# Nanobody mutations against a YCII-related domain protein

The target is a YCII-related domain-containing protein. Its site combines a mostly helical surface with a neighbouring strand, and the nanobody meets it with both CDR and framework residues.

Target sequence: MYVVSLTYKVPEEIVDFHLKAHVAWLQDAFDQGVFIVAGRKIPRTGALLLSNADRALLDAALVKDPFYVNGVAEFEVMEFHANRVAPGYENLLDS

Starting nanobody: EVQLVESGGGLVKPGGSLRLSCAASGFTFSTYMMAWFRQAPGKEREFVSAISSRGSTYYADSVKGRFTISRDNAKNSLYLQMNSLRAEDTAVYYCARLTYTETPTGNILIMYWGQGTLVTVSS

A model of the two together, with the target as the first chain:
Amino acid sequence: MYVVSLTYKVPEEIVDFHLKAHVAWLQDAFDQGVFIVAGRKIPRTGALLLSNADRALLDAALVKDPFYVNGVAEFEVMEFHANRVAPGYENLLDS
Amino acid sequence: EVQLVESGGGLVKPGGSLRLSCAASGFTFSTYMMAWFRQAPGKEREFVSAISSRGSTYYADSVKGRFTISRDNAKNSLYLQMNSLRAEDTAVYYCARLTYTETPTGNILIMYWGQGTLVTVSS
Repeated sequence: MYVVSLTYKVPEEIVDFHLKAHVAWLQDAFDQGVFIVAGRKIPRTGALLLSNADRALLDAALVKDPFYVNGVAEFEVMEFHANRVAPGYENLLDS
Repeated sequence: EVQLVESGGGLVKPGGSLRLSCAASGFTFSTYMMAWFRQAPGKEREFVSAISSRGSTYYADSVKGRFTISRDNAKNSLYLQMNSLRAEDTAVYYCARLTYTETPTGNILIMYWGQGTLVTVSS
């Protein structure tokens, strides 16, 4: 399972300029099953994405993001094993 | 030093074909995901296609069925076969290598870019 941390490298005005294209990319990635969760950091310094896709599918999705392509955000990927989950979230467990 | 050198761009009529090549050096080519991007005048750079180290391929919807990405690991080369070309395919095409640089908290996504090759589709 992967956590993807986006950290903005540009002022909020530039982030907002690319935001519509980024949201369209995000919706397409959700439709393809790449991400489970996406959210804005608090305070607004970037975003977090959670993925259980395979690495090649994740990488192919990330390089398409207008925020990456236009230098809006730095992307950090962390991998972990989902060894424990709360009741009702068993579909997130590593096999 | 990582180097990516594109070639094969040129002028072609609509409906025509071109094959782009990217010569890679300074890294173990076979272990990286490689990609093609393009940038039309006055537009943002956009994704075209990618190929994983294991050969899985990915395409933008606008090029599916017309473009084919491939790699030759023995020649350290990436290719893009472009068929049924359209005026909207006019752009500078960039070869790119996806990589990650390790940090204490994770791995930072870094893309290495070539200088680009111009493709012009015009009647």

Numbering runs sequentially along each chain, without an antibody scheme. The helical surface lies mainly between target Arg55 and Asn70, and the strand segment spans Glu74 to Met78. Every structure and binding outcome here is computed; nothing is measured. Each candidate is made from, and compared with, the incumbent, meaning the best design so far.

## CDR2 and CDR3 across the site

The binder bearing Y58M is predicted to stick to the target less well than the incumbent. In CDR2, Tyr58 lies against target Ala56, Leu57 and Ala60. The methionine version has no dependable pose, but a flexible chain plausibly covers this nonpolar patch less well than a flat ring.

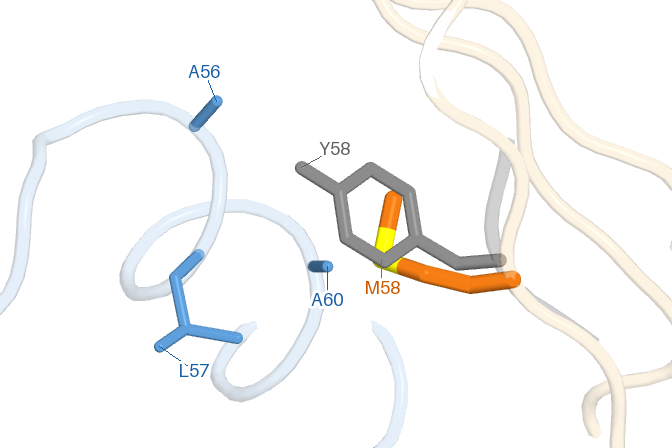
Y58M, with the old side chain gray, the new one orange, and target Ala56, Leu57 and Ala60 blue. Throughout, dashed lines are the polar contacts of just the one model drawn; the text goes by what most predictions agree on, which may be fewer bonds.

M111V greatly weakens predicted binding. Met111 in CDR3 touches target Val63 and Tyr68, and its backbone hydrogen-bonds to Tyr68. The variant cannot be placed with confidence; valine is probably too short to reach the same surface.

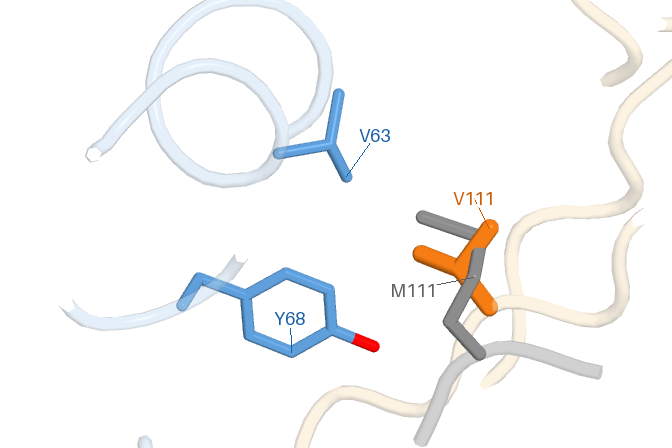
M111V beside target Val63 and Tyr68.

The computed effect of G106N on binding is about neutral, and the incumbent stays. The backbone of CDR3 Gly106 hydrogen-bonds to target Glu76, which asparagine only grazes. Binder Thr103 and Thr105 also lose their hydrogen bonds to Glu76. The contacts don't explain why this costs so little.

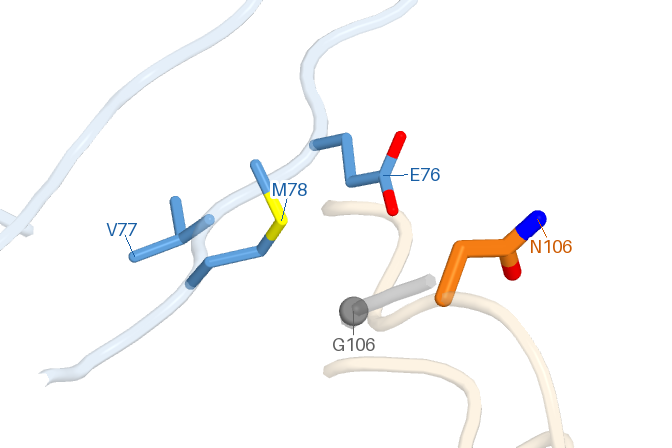
G106N beside target Glu76, Val77 and Met78.

Here's what Y100T does to this binder: it lowers predicted affinity. Tyr100 in CDR3 spans helix and strand, resting on target Arg55, Asp59 and Val77 and hydrogen-bonding to Asp59. The new pose is uncertain, but threonine presumably lacks that reach despite keeping a hydroxyl.

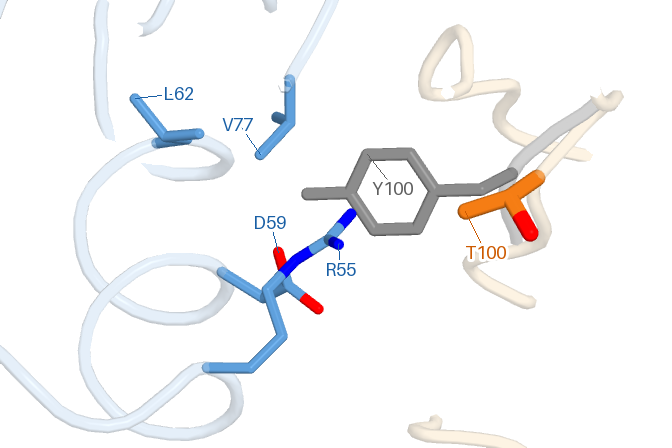
Y100T among target Arg55, Asp59, Leu62 and Val77.

## CDR3 around target Tyr68 and the strand

The L109V variant's modelled affinity sinks far below the incumbent's. Binder Leu109 nestles against target Tyr68 and Phe75 and pairs its backbone with that of Phe75. No reliable pose emerges for valine, which is one carbon smaller and may leave this hydrophobic spot underfilled.

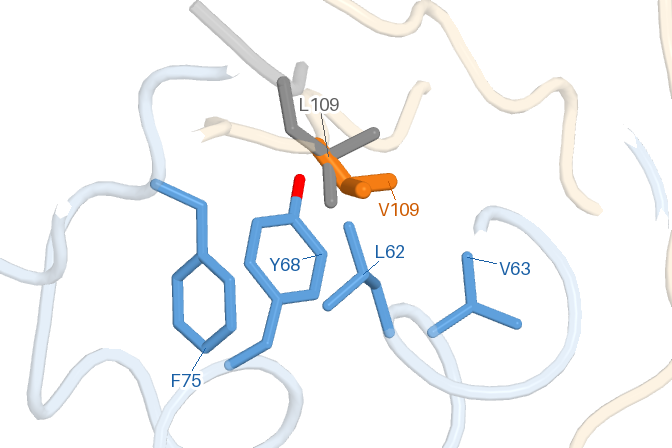
L109V overlaid on the earlier pose, with target Leu62, Val63, Tyr68 and Phe75.

The binder bearing L109W is expected to hold the target far more weakly than the incumbent. Its placement is unresolved, but the indole is probably too bulky for leucine's space beside target Tyr68 and Phe75. Together with valine, this suggests a narrow size tolerance.

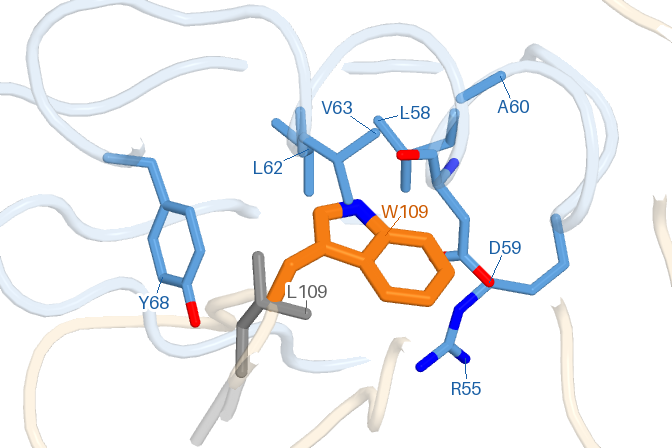
L109W overlaid on the earlier pose, with target Asp59, Leu62, Val63 and Tyr68.

T105Y sharply weakens computed binding. Binder Thr105 hydrogen-bonds to target Glu76, while the tyrosine candidate finds no convincing pose. G106N loses that same bond at little cost, so the bulk of the ring is a likelier cause than the bond alone.

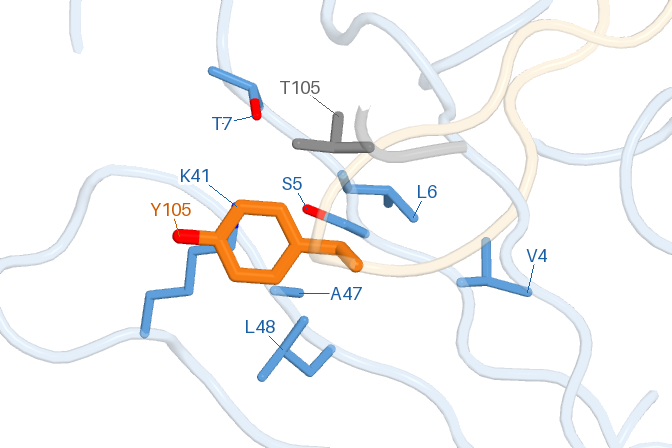
T105Y overlaid on the earlier pose, with target Ser5, Thr7, Lys41 and Leu48.

The predicted effect of I110M on binding is favorable, and this candidate becomes the incumbent. Either side chain at this CDR3 position only brushes target Tyr68, but neighbouring Leu109 gains a contact with target Val63. The benefit may be indirect, with an unbranched residue letting the loop settle closer.

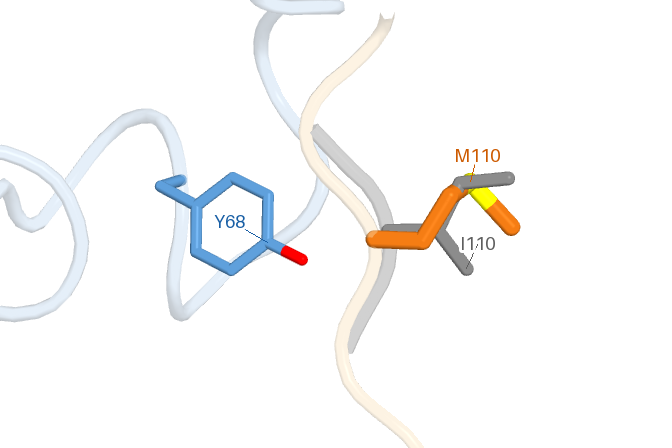
I110M beside target Tyr68.

## The CDR2 patch and the CDR3 loop

Here's what Y58M does with Met110 in place: it lowers predicted affinity steeply. The tyrosine's contacts with target Ala56, Leu57 and Ala60 give way to an uncertain pose. Methionine appears to be a poor substitute for the ring in both backgrounds.

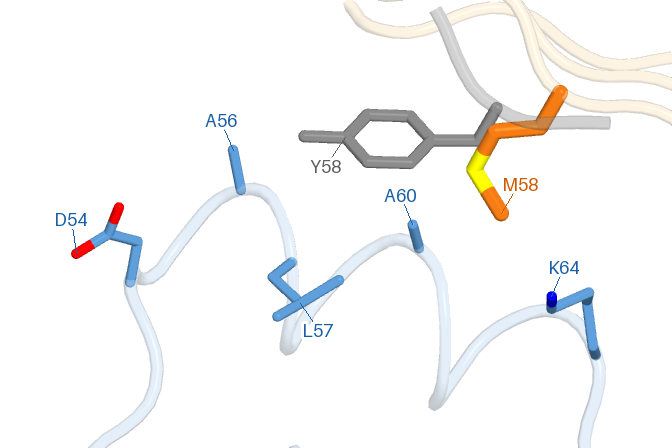
Y58M near target Ala56, Leu57, Ala60 and Lys64.

The L109V variant's computed affinity, also on the Met110 background, falls far below the incumbent's. Leucine now touches target Val63 as well as Tyr68 and Phe75. Valine again yields no trustworthy placement and probably cannot span these residues.

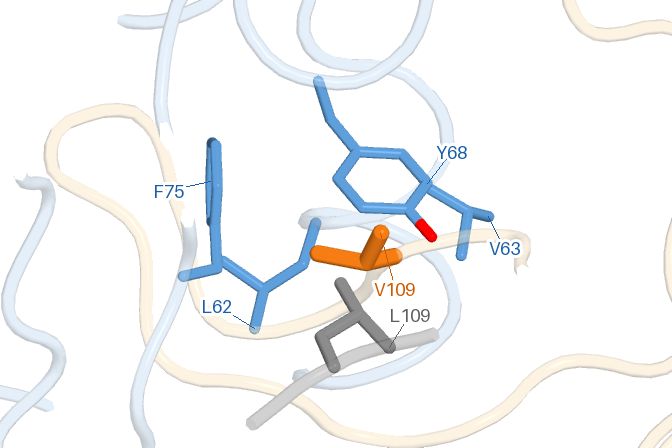
L109V overlaid on the earlier pose, with target Leu62, Val63, Tyr68 and Phe75.

The binder bearing L109I is predicted to stick far less well than the incumbent, and its pose is unresolved. Isoleucine matches leucine in size and is similarly hydrophobic, but branches closer to the backbone. The fit against target Val63, Tyr68 and Phe75 therefore seems to depend on shape too.

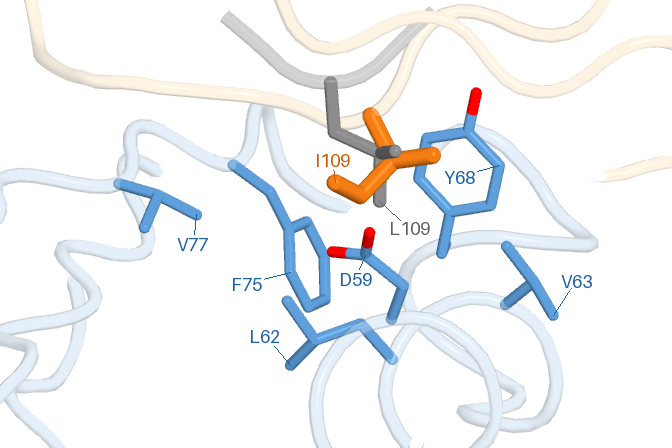
L109I overlaid on the earlier pose, with target Val63, Tyr68, Phe75 and Val77.

T105L greatly weakens modelled binding. Leucine has no hydroxyl to offer target Glu76, and the candidate gets no reliable pose. Taken with tyrosine, this suggests that a larger, more hydrophobic side chain sits badly beside the carboxylate or disturbs the loop.

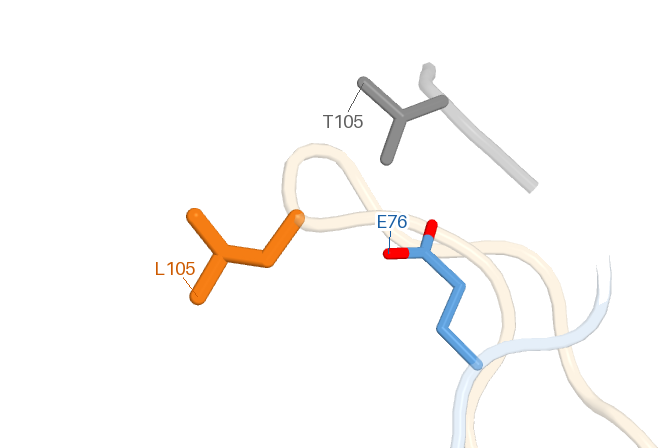
T105L overlaid on the earlier pose, with target Glu76.

The effect of Y58F on predicted binding is favorable, so Phe58 joins Met110 in the incumbent. Phenylalanine covers target Ala56, Leu57 and Ala60 just as tyrosine does, so the contacts don't account for the gain. One possibility is that this nonpolar patch suits the ring better without a hydroxyl to desolvate.

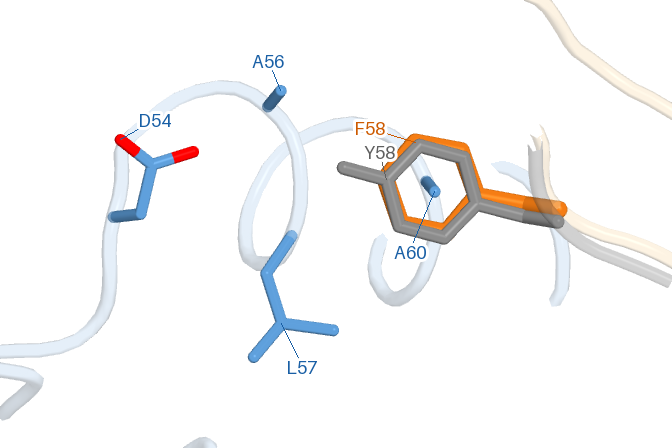
Y58F beside target Asp54, Ala56, Leu57 and Ala60.

## CDR3 between helix and strand

Here's what L98K does: it lowers expected affinity by a large margin. Leu98, near the start of CDR3, leans on target Asp59 and Val63. Lysine could in principle pair with Asp59, but no credible pose supports that. Burying a charge next to Val63 is the likely penalty.

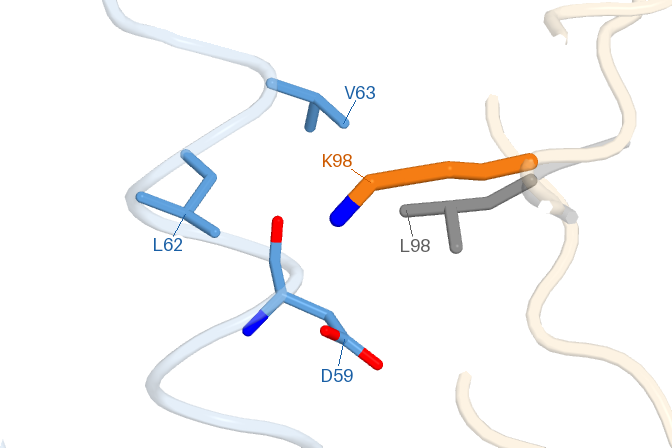
L98K overlaid on the earlier pose, with target Asp59, Leu62 and Val63.

The I108L variant's predicted affinity rises above the incumbent's, and the mutation is carried forward. At this stage binder Ile108 rests only on target Glu74. Leucine also reaches Glu76, as isoleucine does in the starting design, while binder Gly106 loses its backbone hydrogen bond to Glu76. Better coverage of the strand may outweigh that bond.

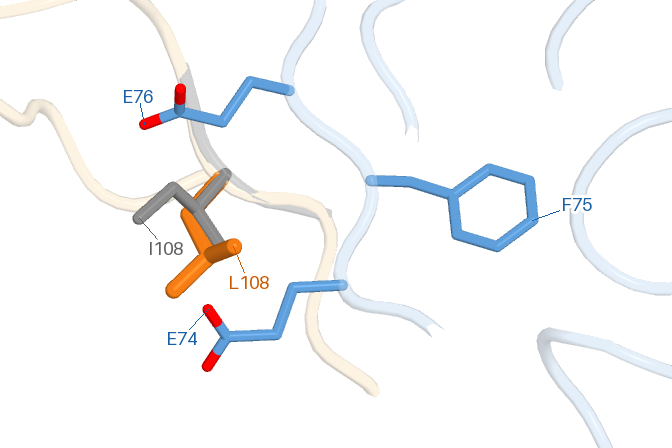
I108L along target Glu74, Phe75 and Glu76.

The binder bearing N107F is predicted to stick about as well as the incumbent, which keeps Asn107. Both residues pair backbone to backbone with target Val77, although phenylalanine gives up asparagine's additional hydrogen bond to the Val77 backbone. This position seems to work mainly through its main chain.

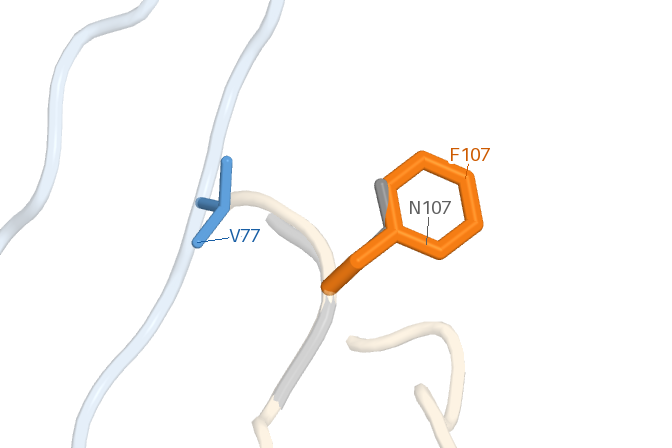
N107F beside target Val77.

T103H weakens computed binding. Binder Thr103 hydrogen-bonds to target Glu76, whereas histidine hardly meets it. Binder Met33 also loses contact with target Ala60, and binder Leu108 with Glu76, which suggests that the larger residue shifts the interface more widely.

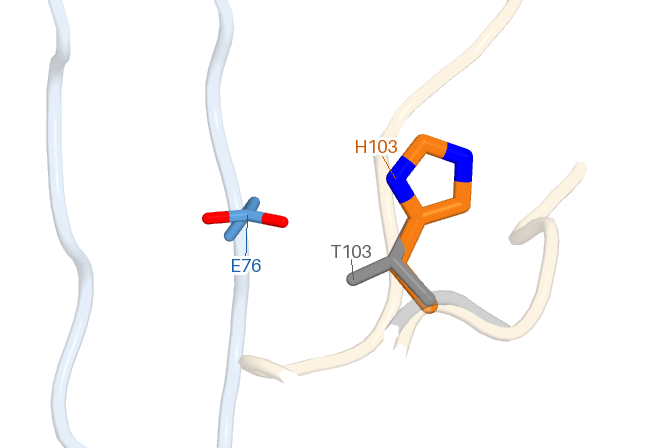
T103H beside target Glu76.

The modelled effect of Y100W is strongly detrimental. Tyrosine fits against target Arg55, Asp59 and Val77, while the tryptophan candidate has no settled pose. Since threonine also loses here, the position probably needs both tyrosine's dimensions and its hydrogen bond to Asp59.

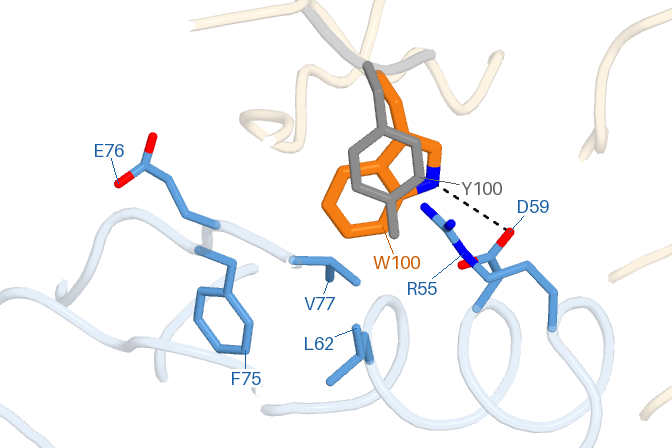
Y100W among target Arg55, Asp59, Leu62, Phe75 and Val77.

Here's what L109G does to this binder: it cuts predicted affinity severely. Glycine leaves no side chain to meet target Val63, Tyr68 and Phe75, and the binder's placement becomes uncertain. Backbone pairing with Phe75 remains chemically possible but is apparently not enough.

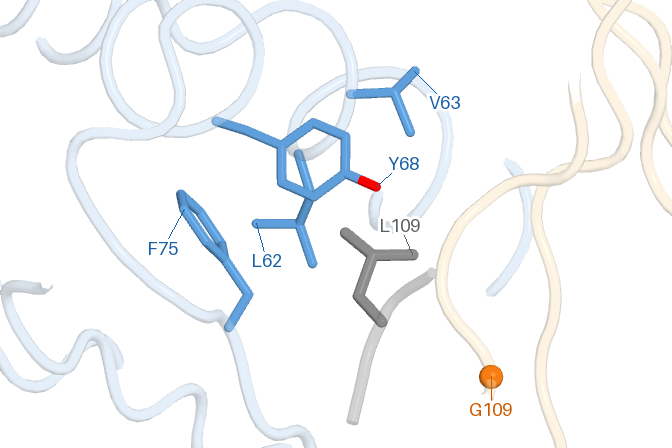
L109G overlaid on the earlier pose, with target Leu62, Val63, Tyr68 and Phe75.

## The whole interface

The best design overall carries Y58F, I108L and I110M. It is predicted to bind far better than the start, with moderate confidence in the modelled interface.

Final nanobody: EVQLVESGGGLVKPGGSLRLSCAASGFTFSTYMMAWFRQAPGKEREFVSAISSRGSTFYADSVKGRFTISRDNAKNSLYLQMNSLRAEDTAVYYCARLTYTETPTGNLLMMYWGQGTLVTVSS

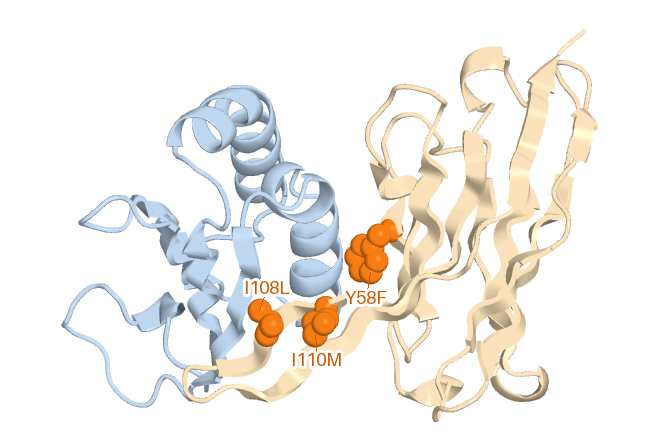
The final complex, with the target pale blue, the binder pale orange, and the Y58F, I108L and I110M side chains as orange spheres.

The predictions favor closely fitted hydrophobic side chains around target Val63, Tyr68 and Phe75: leucine at binder positions 98 and 109, and methionine at 111. They also favor Tyr100 bridging helix and strand, Phe58 on the helical patch, Leu108 along the strand, and Met110 as apparently indirect support. Binder Met33, Phe37, Glu44 and Phe47 contact the helical surface too, but no candidate tests them.

Along the strand, the models favor backbone pairing from binder positions 107 and 109, with small, polar threonines at 103 and 105 near target Glu76. Positions 106 and 107 each tolerate the one substitution tried. The predictions argue against bulk at 103 or 105, lysine at 98, methionine at 58, valine at 111, threonine or tryptophan at 100, and changes of size or branching at 109.